# A minibinder against a tetratricopeptide repeat protein

The starting design is a helical minibinder of 71 residues, set against a largely helical surface of a tetratricopeptide repeat protein from Oscillatoriales. All structures and shifts in binding described here are computed, not measured.

Target sequence: RRGEARTLNNIGNVYDSLGEKQQALDYYNQALPLFRAVGDRRGEARTLNNIGNVYDSLGEKQQALDYYNQALPLFRAVGDRR

Starting binder: SAREAVRGMSPEELRDIYRLEREPFERHLREAEEAARRTGEPEARAKVRFLRDILAILEAAAEGRPPPPSD

The predicted pose of the binder on its target:
Amino acid sequence: RRGEARTLNNIGNVYDSLGEKQQALDYYNQALPLFRAVGDRRGEARTLNNIGNVYDSLGEKQQALDYYNQALPLFRAVGDRR
Amino acid sequence: SAREAVRGMSPEELRDIYRLEREPFERHLREAEEAARRTGEPEARAKVRFLRDILAILEAAAEGRPPPPSD
Repeated sequence: RRGEARTLNNIGNVYDSLGEKQQALDYYNQALPLFRAVGDRRGEARTLNNIGNVYDSLGEKQQALDYYNQALPLFRAVGDRR
Repeated sequence: SAREAVRGMSPEELRDIYRLEREPFERHLREAEEAARRTGEPEARAKVRFLRDILAILEAAAEGRPPPPSD
């Protein structure tokens, strides 16, 4: 399940690079619940950040901020274990 | 670029992408090739190059080879 979530996020990154922004979002949105199900906070945070970056590139600044704000506490949680 | 898009991915991750997305990527490539032939648009040609490069990287990973150099 963790490997599947990472693969979906990675596919999203490829579509984002192609300029296929909605398709990238579709893959990221499939990855999120899988990261949550396995408790992978770092993977979830990265995917939320990636979604934010897509919305930012589309000019949707408030939506991008909403996703970045969701990612931020997850990054802090994983950094605290160091 | 295609290499930048997969930067940091392991060979196993690349093989997983190829297994799931080979056919969709090949379809996108055929569509971009048709658009490039029909229109000659730089955007269509850039998409063809990206898709060819990404498939070459993924195929190399599936065969246990290093990625080919970009042109």

Helix 2 of the binder lays Ile17, Leu20, Glu21, Phe25 and His28 along the target's Asn10, Ile11, Val14 and Tyr15, with Glu21 hydrogen-bonded to target Tyr15 and Tyr27. Helix 3 covers target Val14, Ser17 and Leu18 with Lys47, Phe50, Leu51 and Ile54, while Met9, in a loop, rests on target Asn10. Salt bridges join binder Glu13 to target Arg6 and binder Lys47 to target Glu20.

Each mutant is made from the best design so far, and its changes are carried forward only if it improves on that design.

## Mutant 1

With Met9 to Val, Asp16 to Arg, Leu20 to Tyr and Pro24 to Val, binding to the target is predicted to be severely impaired. The mutant cannot be placed reliably on the target. Met9 and Leu20 normally lie against target Asn10 and Ile11, so shortening one and enlarging the other may spoil the fit, but no single change can be blamed.

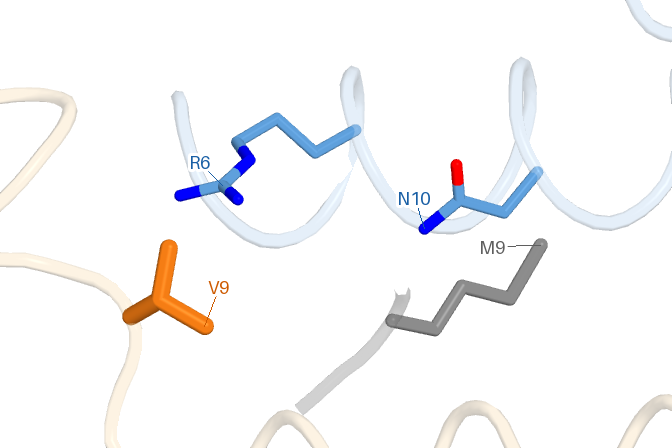
Met9 to Val, overlaid on the earlier pose, with the old side chain gray, the new one orange, and target Arg6 and Asn10 blue. Here and below, any dashes link polar atoms that lie close in one sampled model; only those that persist from model to model count as bonds in the text.

## Mutant 2

Following His28 to Arg and Glu41 to Asp, the complex shows improved predicted binding. Arg28 keeps the histidine's contact with target Tyr15 and adds a salt bridge to target Glu20, as its length and positive charge allow. Position 41, in a loop, makes no lasting target contact in either form. The arginine is therefore the likelier cause, although it is not tested alone. Both changes are carried forward.

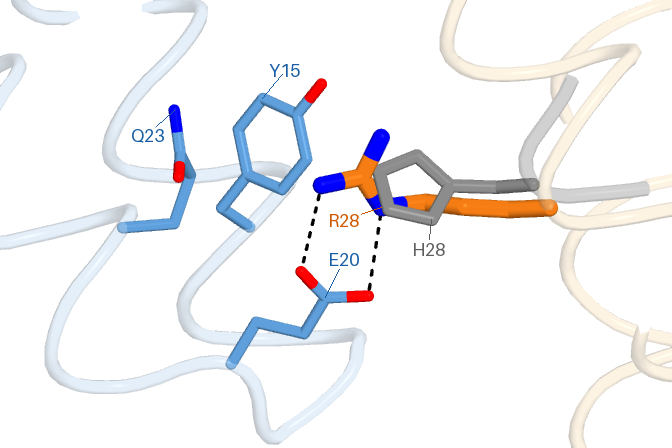
His28 to Arg, beside target Tyr15, Glu20 and Gln23.

## Mutant 3

Met9 to Lys with Glu21 to Trp appears highly detrimental to modelled binding. No dependable bound arrangement emerges. Tryptophan may be too bulky for the place Glu21 occupies among target Ile11, Tyr15 and Tyr27, and lysine may be a poor substitute for methionine against target Asn10.

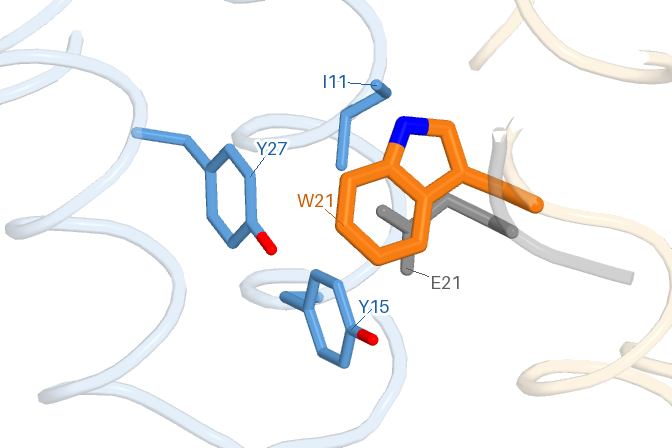
Glu21 to Trp, with target Ile11, Tyr15 and Tyr27.

## Mutant 4

For the mutant carrying Phe25 to Leu and Arg28 to Leu, we would expect weaker binding than for the best design so far. Leu25 still touches target Tyr15 but no longer reaches target Val14, and Leu28 meets target Glu20 with no charge to pair with it. Binder Lys47 and Ile54 also lose their packing against target Leu18 and Val14, respectively. Reduced nonpolar coverage and the missing salt bridge may both contribute.

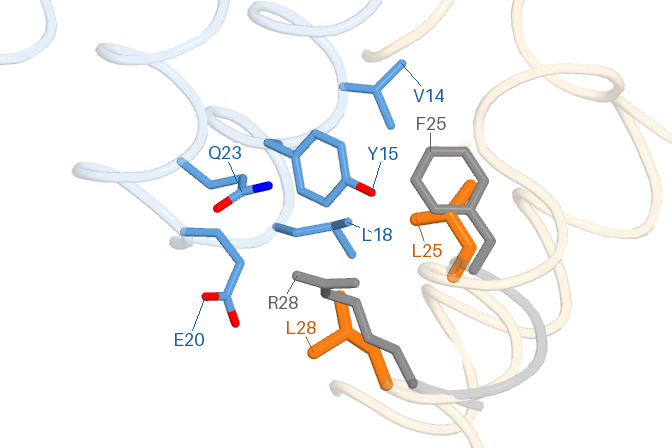
Arg28 to Leu and Phe25 to Leu, near target Val14, Tyr15, Leu18 and Glu20.

## Mutant 5

Given Glu13 to His and Arg28 to Lys, the mutant is expected to fall short of the best design so far. His13 touches target Arg6 without forming a salt bridge. Lys28 retains the bridge to target Glu20 and adds a hydrogen bond to target Gln23, while Lys47 slips off target Leu18. Since position 28 keeps its charge pairing, the loss at position 13 is a plausible cause.

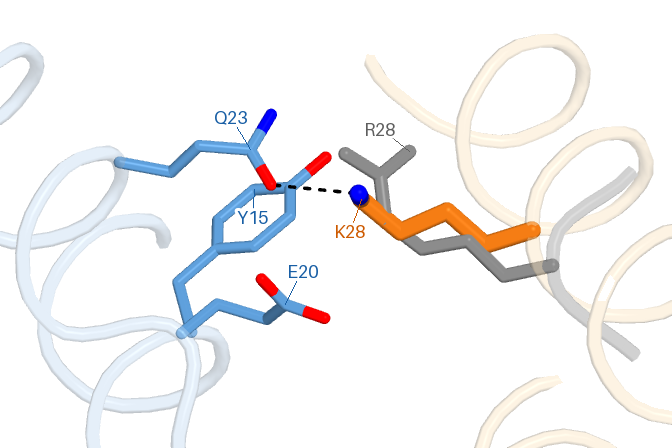
Arg28 to Lys, beside target Tyr15, Glu20 and Gln23.

## Mutant 6

Under Met9 to Arg and Ile17 to Trp, predicted binding is greatly impaired. The binder's position on the target becomes uncertain. Ile17 fits against target Asn10 and Ile11, where a large indole ring may find no room, though the charge introduced at position 9 could also be responsible.

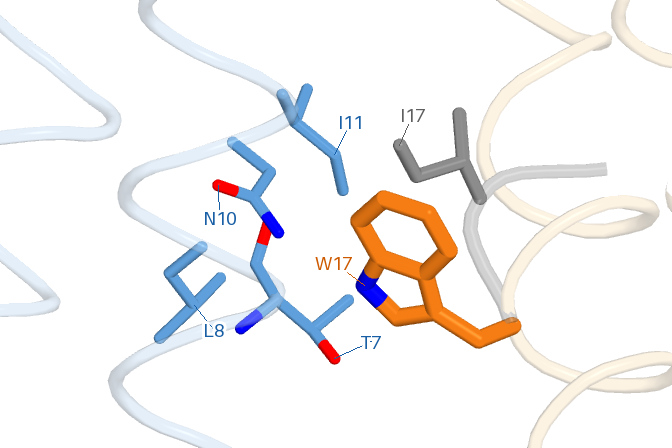
Ile17 to Trp, overlaid on the earlier pose, with target Thr7, Leu8, Asn10 and Ile11.

## Mutant 7

After Glu13 to Lys and Leu51 to Trp, the complex shows much poorer computed binding. There is no trustworthy structure to inspect, but the former contacts suggest two difficulties. Lysine would face the like charge of target Arg6, and tryptophan could crowd target Leu18.

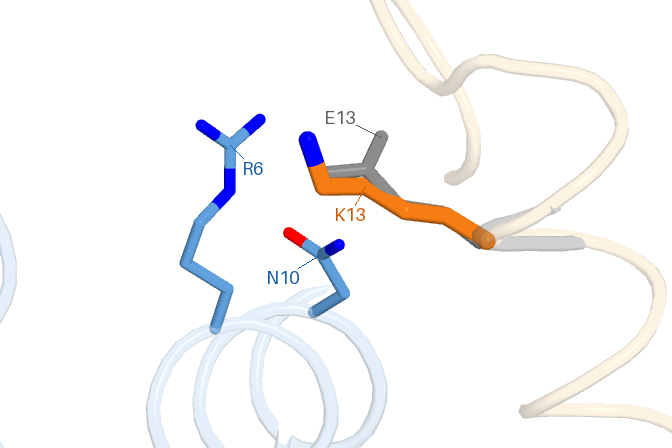
Glu13 to Lys, overlaid on the earlier pose, with target Arg6 and Asn10.

## Mutant 8

Met9 to His with Arg28 to Glu appears strongly detrimental to predicted binding. The binder adopts a different pose. Glu28 now pairs with target Arg6 and hydrogen-bonds to target Thr7, while His9 bonds to the backbone of target Leu18. Repulsion between Glu28 and target Glu20 may disfavor the original arrangement, and the new contacts evidently do not compensate.

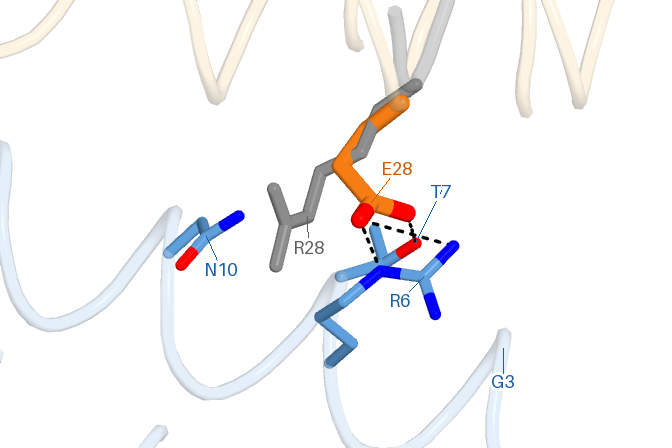
Arg28 to Glu, with the old binder overlaid on the new pose, near target Gly3, Arg6, Thr7 and Asn10.

## Mutant 9

For Glu13 to Tyr with Phe50 to Met, we would expect binding to be weaker than that of the best design so far. Tyr13 lies against target Gly3 and Arg6 but gives up the salt bridge. Met50 preserves contact with target Ser17 and Leu18, and that leucine gains binder Ile54 as a neighbor while losing Lys47. As in mutant 5, packing seems a poor replacement for charge at position 13, though removing the ring at position 50 may also matter.

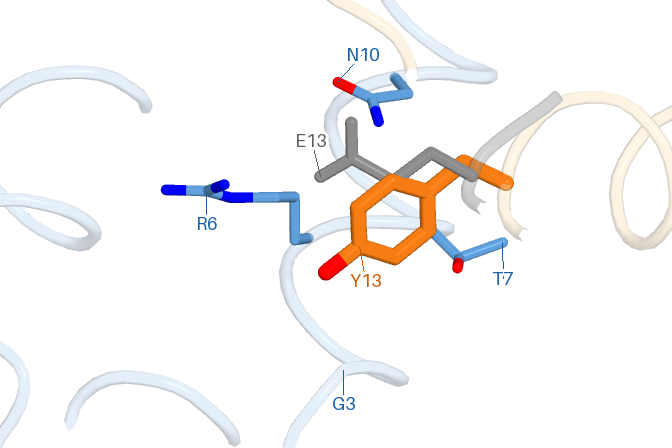
Glu13 to Tyr, with target Gly3, Arg6, Thr7 and Asn10.

## Mutant 10

Given Glu13 to Asp and Glu21 to Ala, the mutant is expected to surpass the best design so far. Asp13 maintains the salt bridge to target Arg6. Ala21 still touches target Ile11 but forfeits the hydrogen bonds to target Tyr15 and Tyr27, and Arg28 also leaves target Tyr15. In return, binder Asp16 and Leu20 settle against target Thr7, and Phe25 reaches target Ile11.

The shorter side chains may let helix 2 sit more snugly. Burying a carboxylate also means stripping away water, a cost that hydrogen bonds do not always repay. Both changes are kept, with their separate effects unknown.

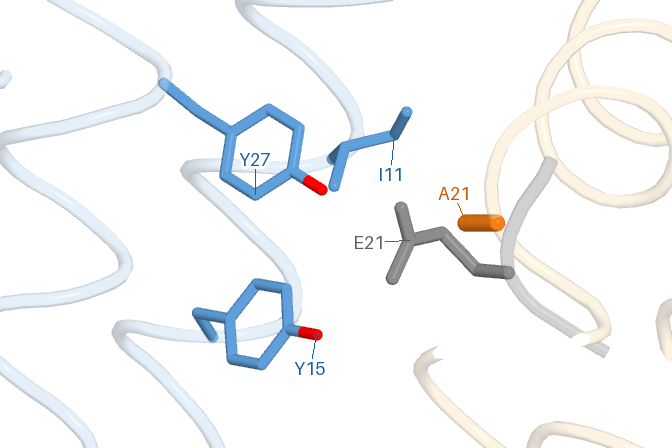
Glu21 to Ala, with target Ile11, Tyr15 and Tyr27.

## Mutant 11

With Leu20 to Ser, Pro24 to Tyr, Arg28 to Ser and Leu51 to Arg, binding is predicted to be badly impaired. No convincing complex results. The changes replace the leucines lying on target Thr7, Ile11 and Leu18 with polar residues, remove a salt bridge to target Glu20, and add bulk near target Tyr15 and Tyr27. Any of these could contribute.

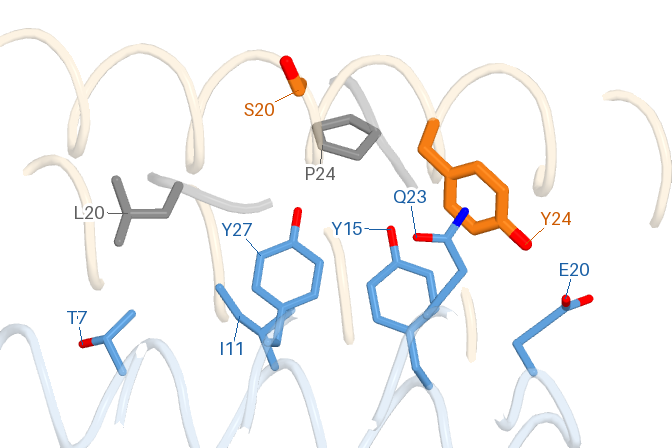
Pro24 to Tyr and Leu20 to Ser, near target Thr7, Ile11, Tyr15 and Tyr27.

## Mutant 12

Following Ala5 to Ile, Ile17 to Ala, Leu20 to Arg and Phe50 to Leu, the complex shows sharply reduced predicted binding. Its geometry is left in doubt. Ala5 only grazes target Ser17, whereas Ile17 and Leu20 cover target Ile11 and Phe50 spans target Val14, Ser17 and Leu18. Shrinking or charging these three side chains probably erodes the nonpolar center of the interface.

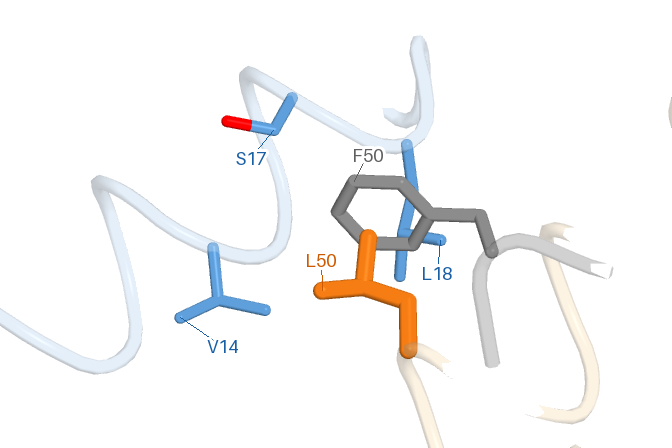
Phe50 to Leu, with target Val14, Ser17 and Leu18.

## Mutant 13

Phe50 to Trp with Leu51 to Arg appears very detrimental to computed binding. Trp50 loses target Val14, and Arg51 abandons target Leu18 for a salt bridge with target Glu20. Lys47 also loses target Leu18, although Ile54 gains it and Leu20 reaches target Leu8. An extra charge pair apparently cannot offset the disturbed packing of helix 3.

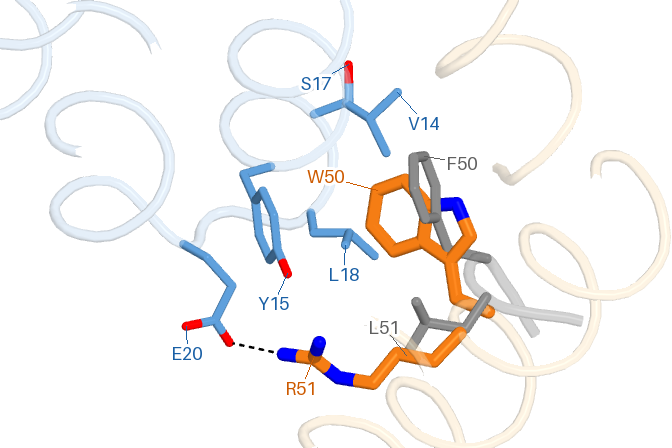
Phe50 to Trp and Leu51 to Arg, near target Val14, Ser17, Leu18 and Glu20.

## Mutant 14

For Ala5 to Ser with Val6 to Tyr, we would expect far weaker binding than for the best design so far. Both residues lie in helix 1. Position 5 brushes target Ser17 before and after, and Tyr6 loses only the valine's marginal contact with target Val14. These contacts do not explain so large an effect.

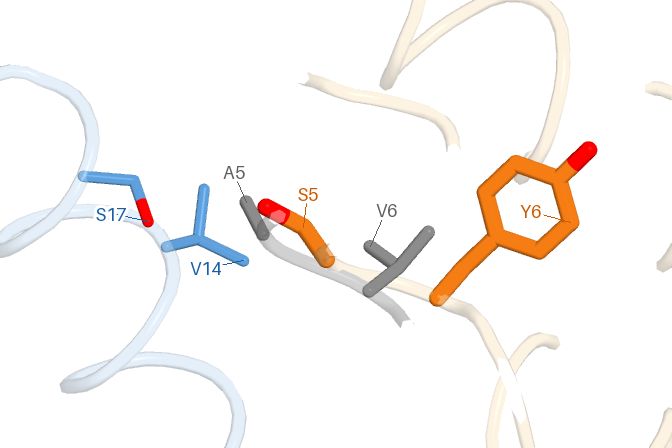
Val6 to Tyr and Ala5 to Ser, with target Val14 and Ser17.

## Mutant 15

Given Phe50 to Gly and Ile54 to Leu, the mutant is expected to bind less well than the best design so far. Leu54 still meets target Val14, but glycine offers no side chain to cover target Val14, Ser17 and Leu18, and it may loosen the helix. Binder Phe25 and Lys47 also part from target Ile11 and Leu18, respectively.

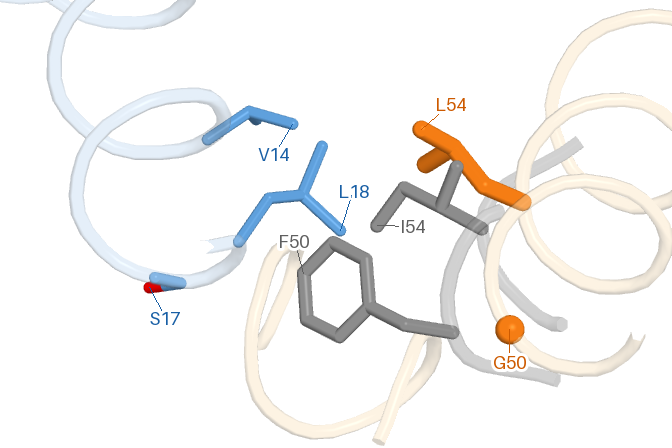
Phe50 to Gly and Ile54 to Leu, with target Val14, Ser17 and Leu18.

## Mutant 16

Under Glu4 to Ala, Ser10 to Thr, Leu20 to Val and Ala46 to Arg, predicted binding is improved. Binder positions 4 and 10 make no persistent target contact before or after. Val20 preserves the packing on target Thr7 and Ile11, and Arg46 reaches from helix 3 to form a new hydrogen bond with the backbone of target Leu18. That bond may explain the gain, but it is not isolated from the other changes. All four are retained.

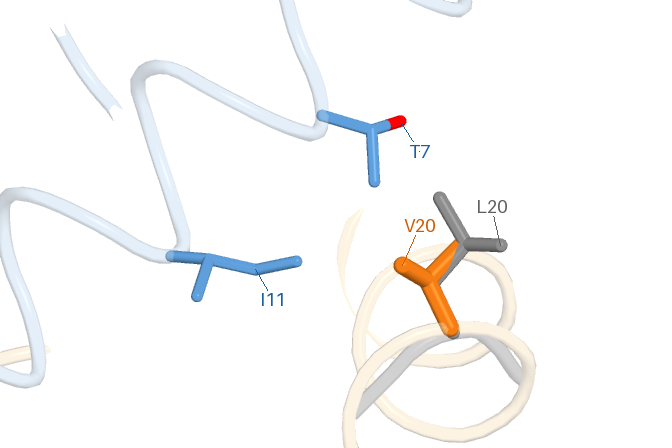
Leu20 to Val, with target Thr7 and Ile11.

## What the target wants from a binder

Mutant 16 is the best design overall, with a confidently modelled interface and far better predicted binding than the start. It combines the changes of mutants 2, 10 and 16.

Final binder: SARAAVRGMTPEDLRDIYRVAREPFERRLREAEEAARRTGDPEARRKVRFLRDILAILEAAAEGRPPPPSD

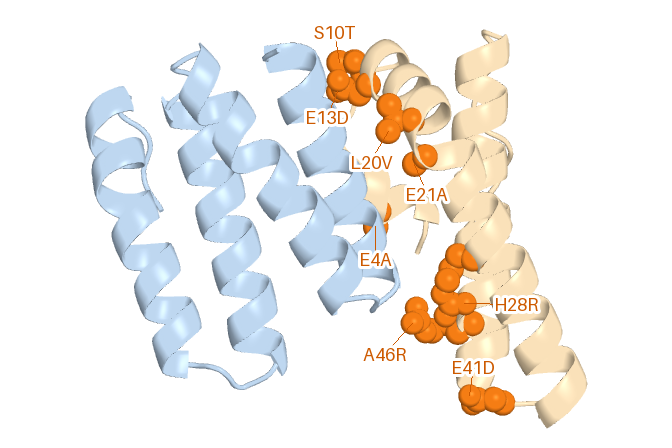
The final complex, with the target pale blue, the binder pale orange, and side chains that differ from the start as orange spheres.

The predictions favor nonpolar coverage of target Ile11, Val14, Tyr15 and Leu18. The binder supplies it through aliphatic residues at positions 17, 20, 51 and 54, phenylalanines at 25 and 50, and a small alanine at 21. Around this center, they favor an acid at position 13 for target Arg6, positive charges at 28 and 47 for target Glu20, and possibly a long hydrogen-bond donor at 46. Binder Met9 and Asp16 complete the interface against target Asn10 and Thr7.

Because every mutant combines changes, these preferences are inferences. The predictions argue against removing or reversing the charges at binder positions 13 and 28, placing tryptophan in the packed center, or making its nonpolar residues polar. They also advise caution at Met9 and at positions 5 and 6, where every mutant tried fares much worse.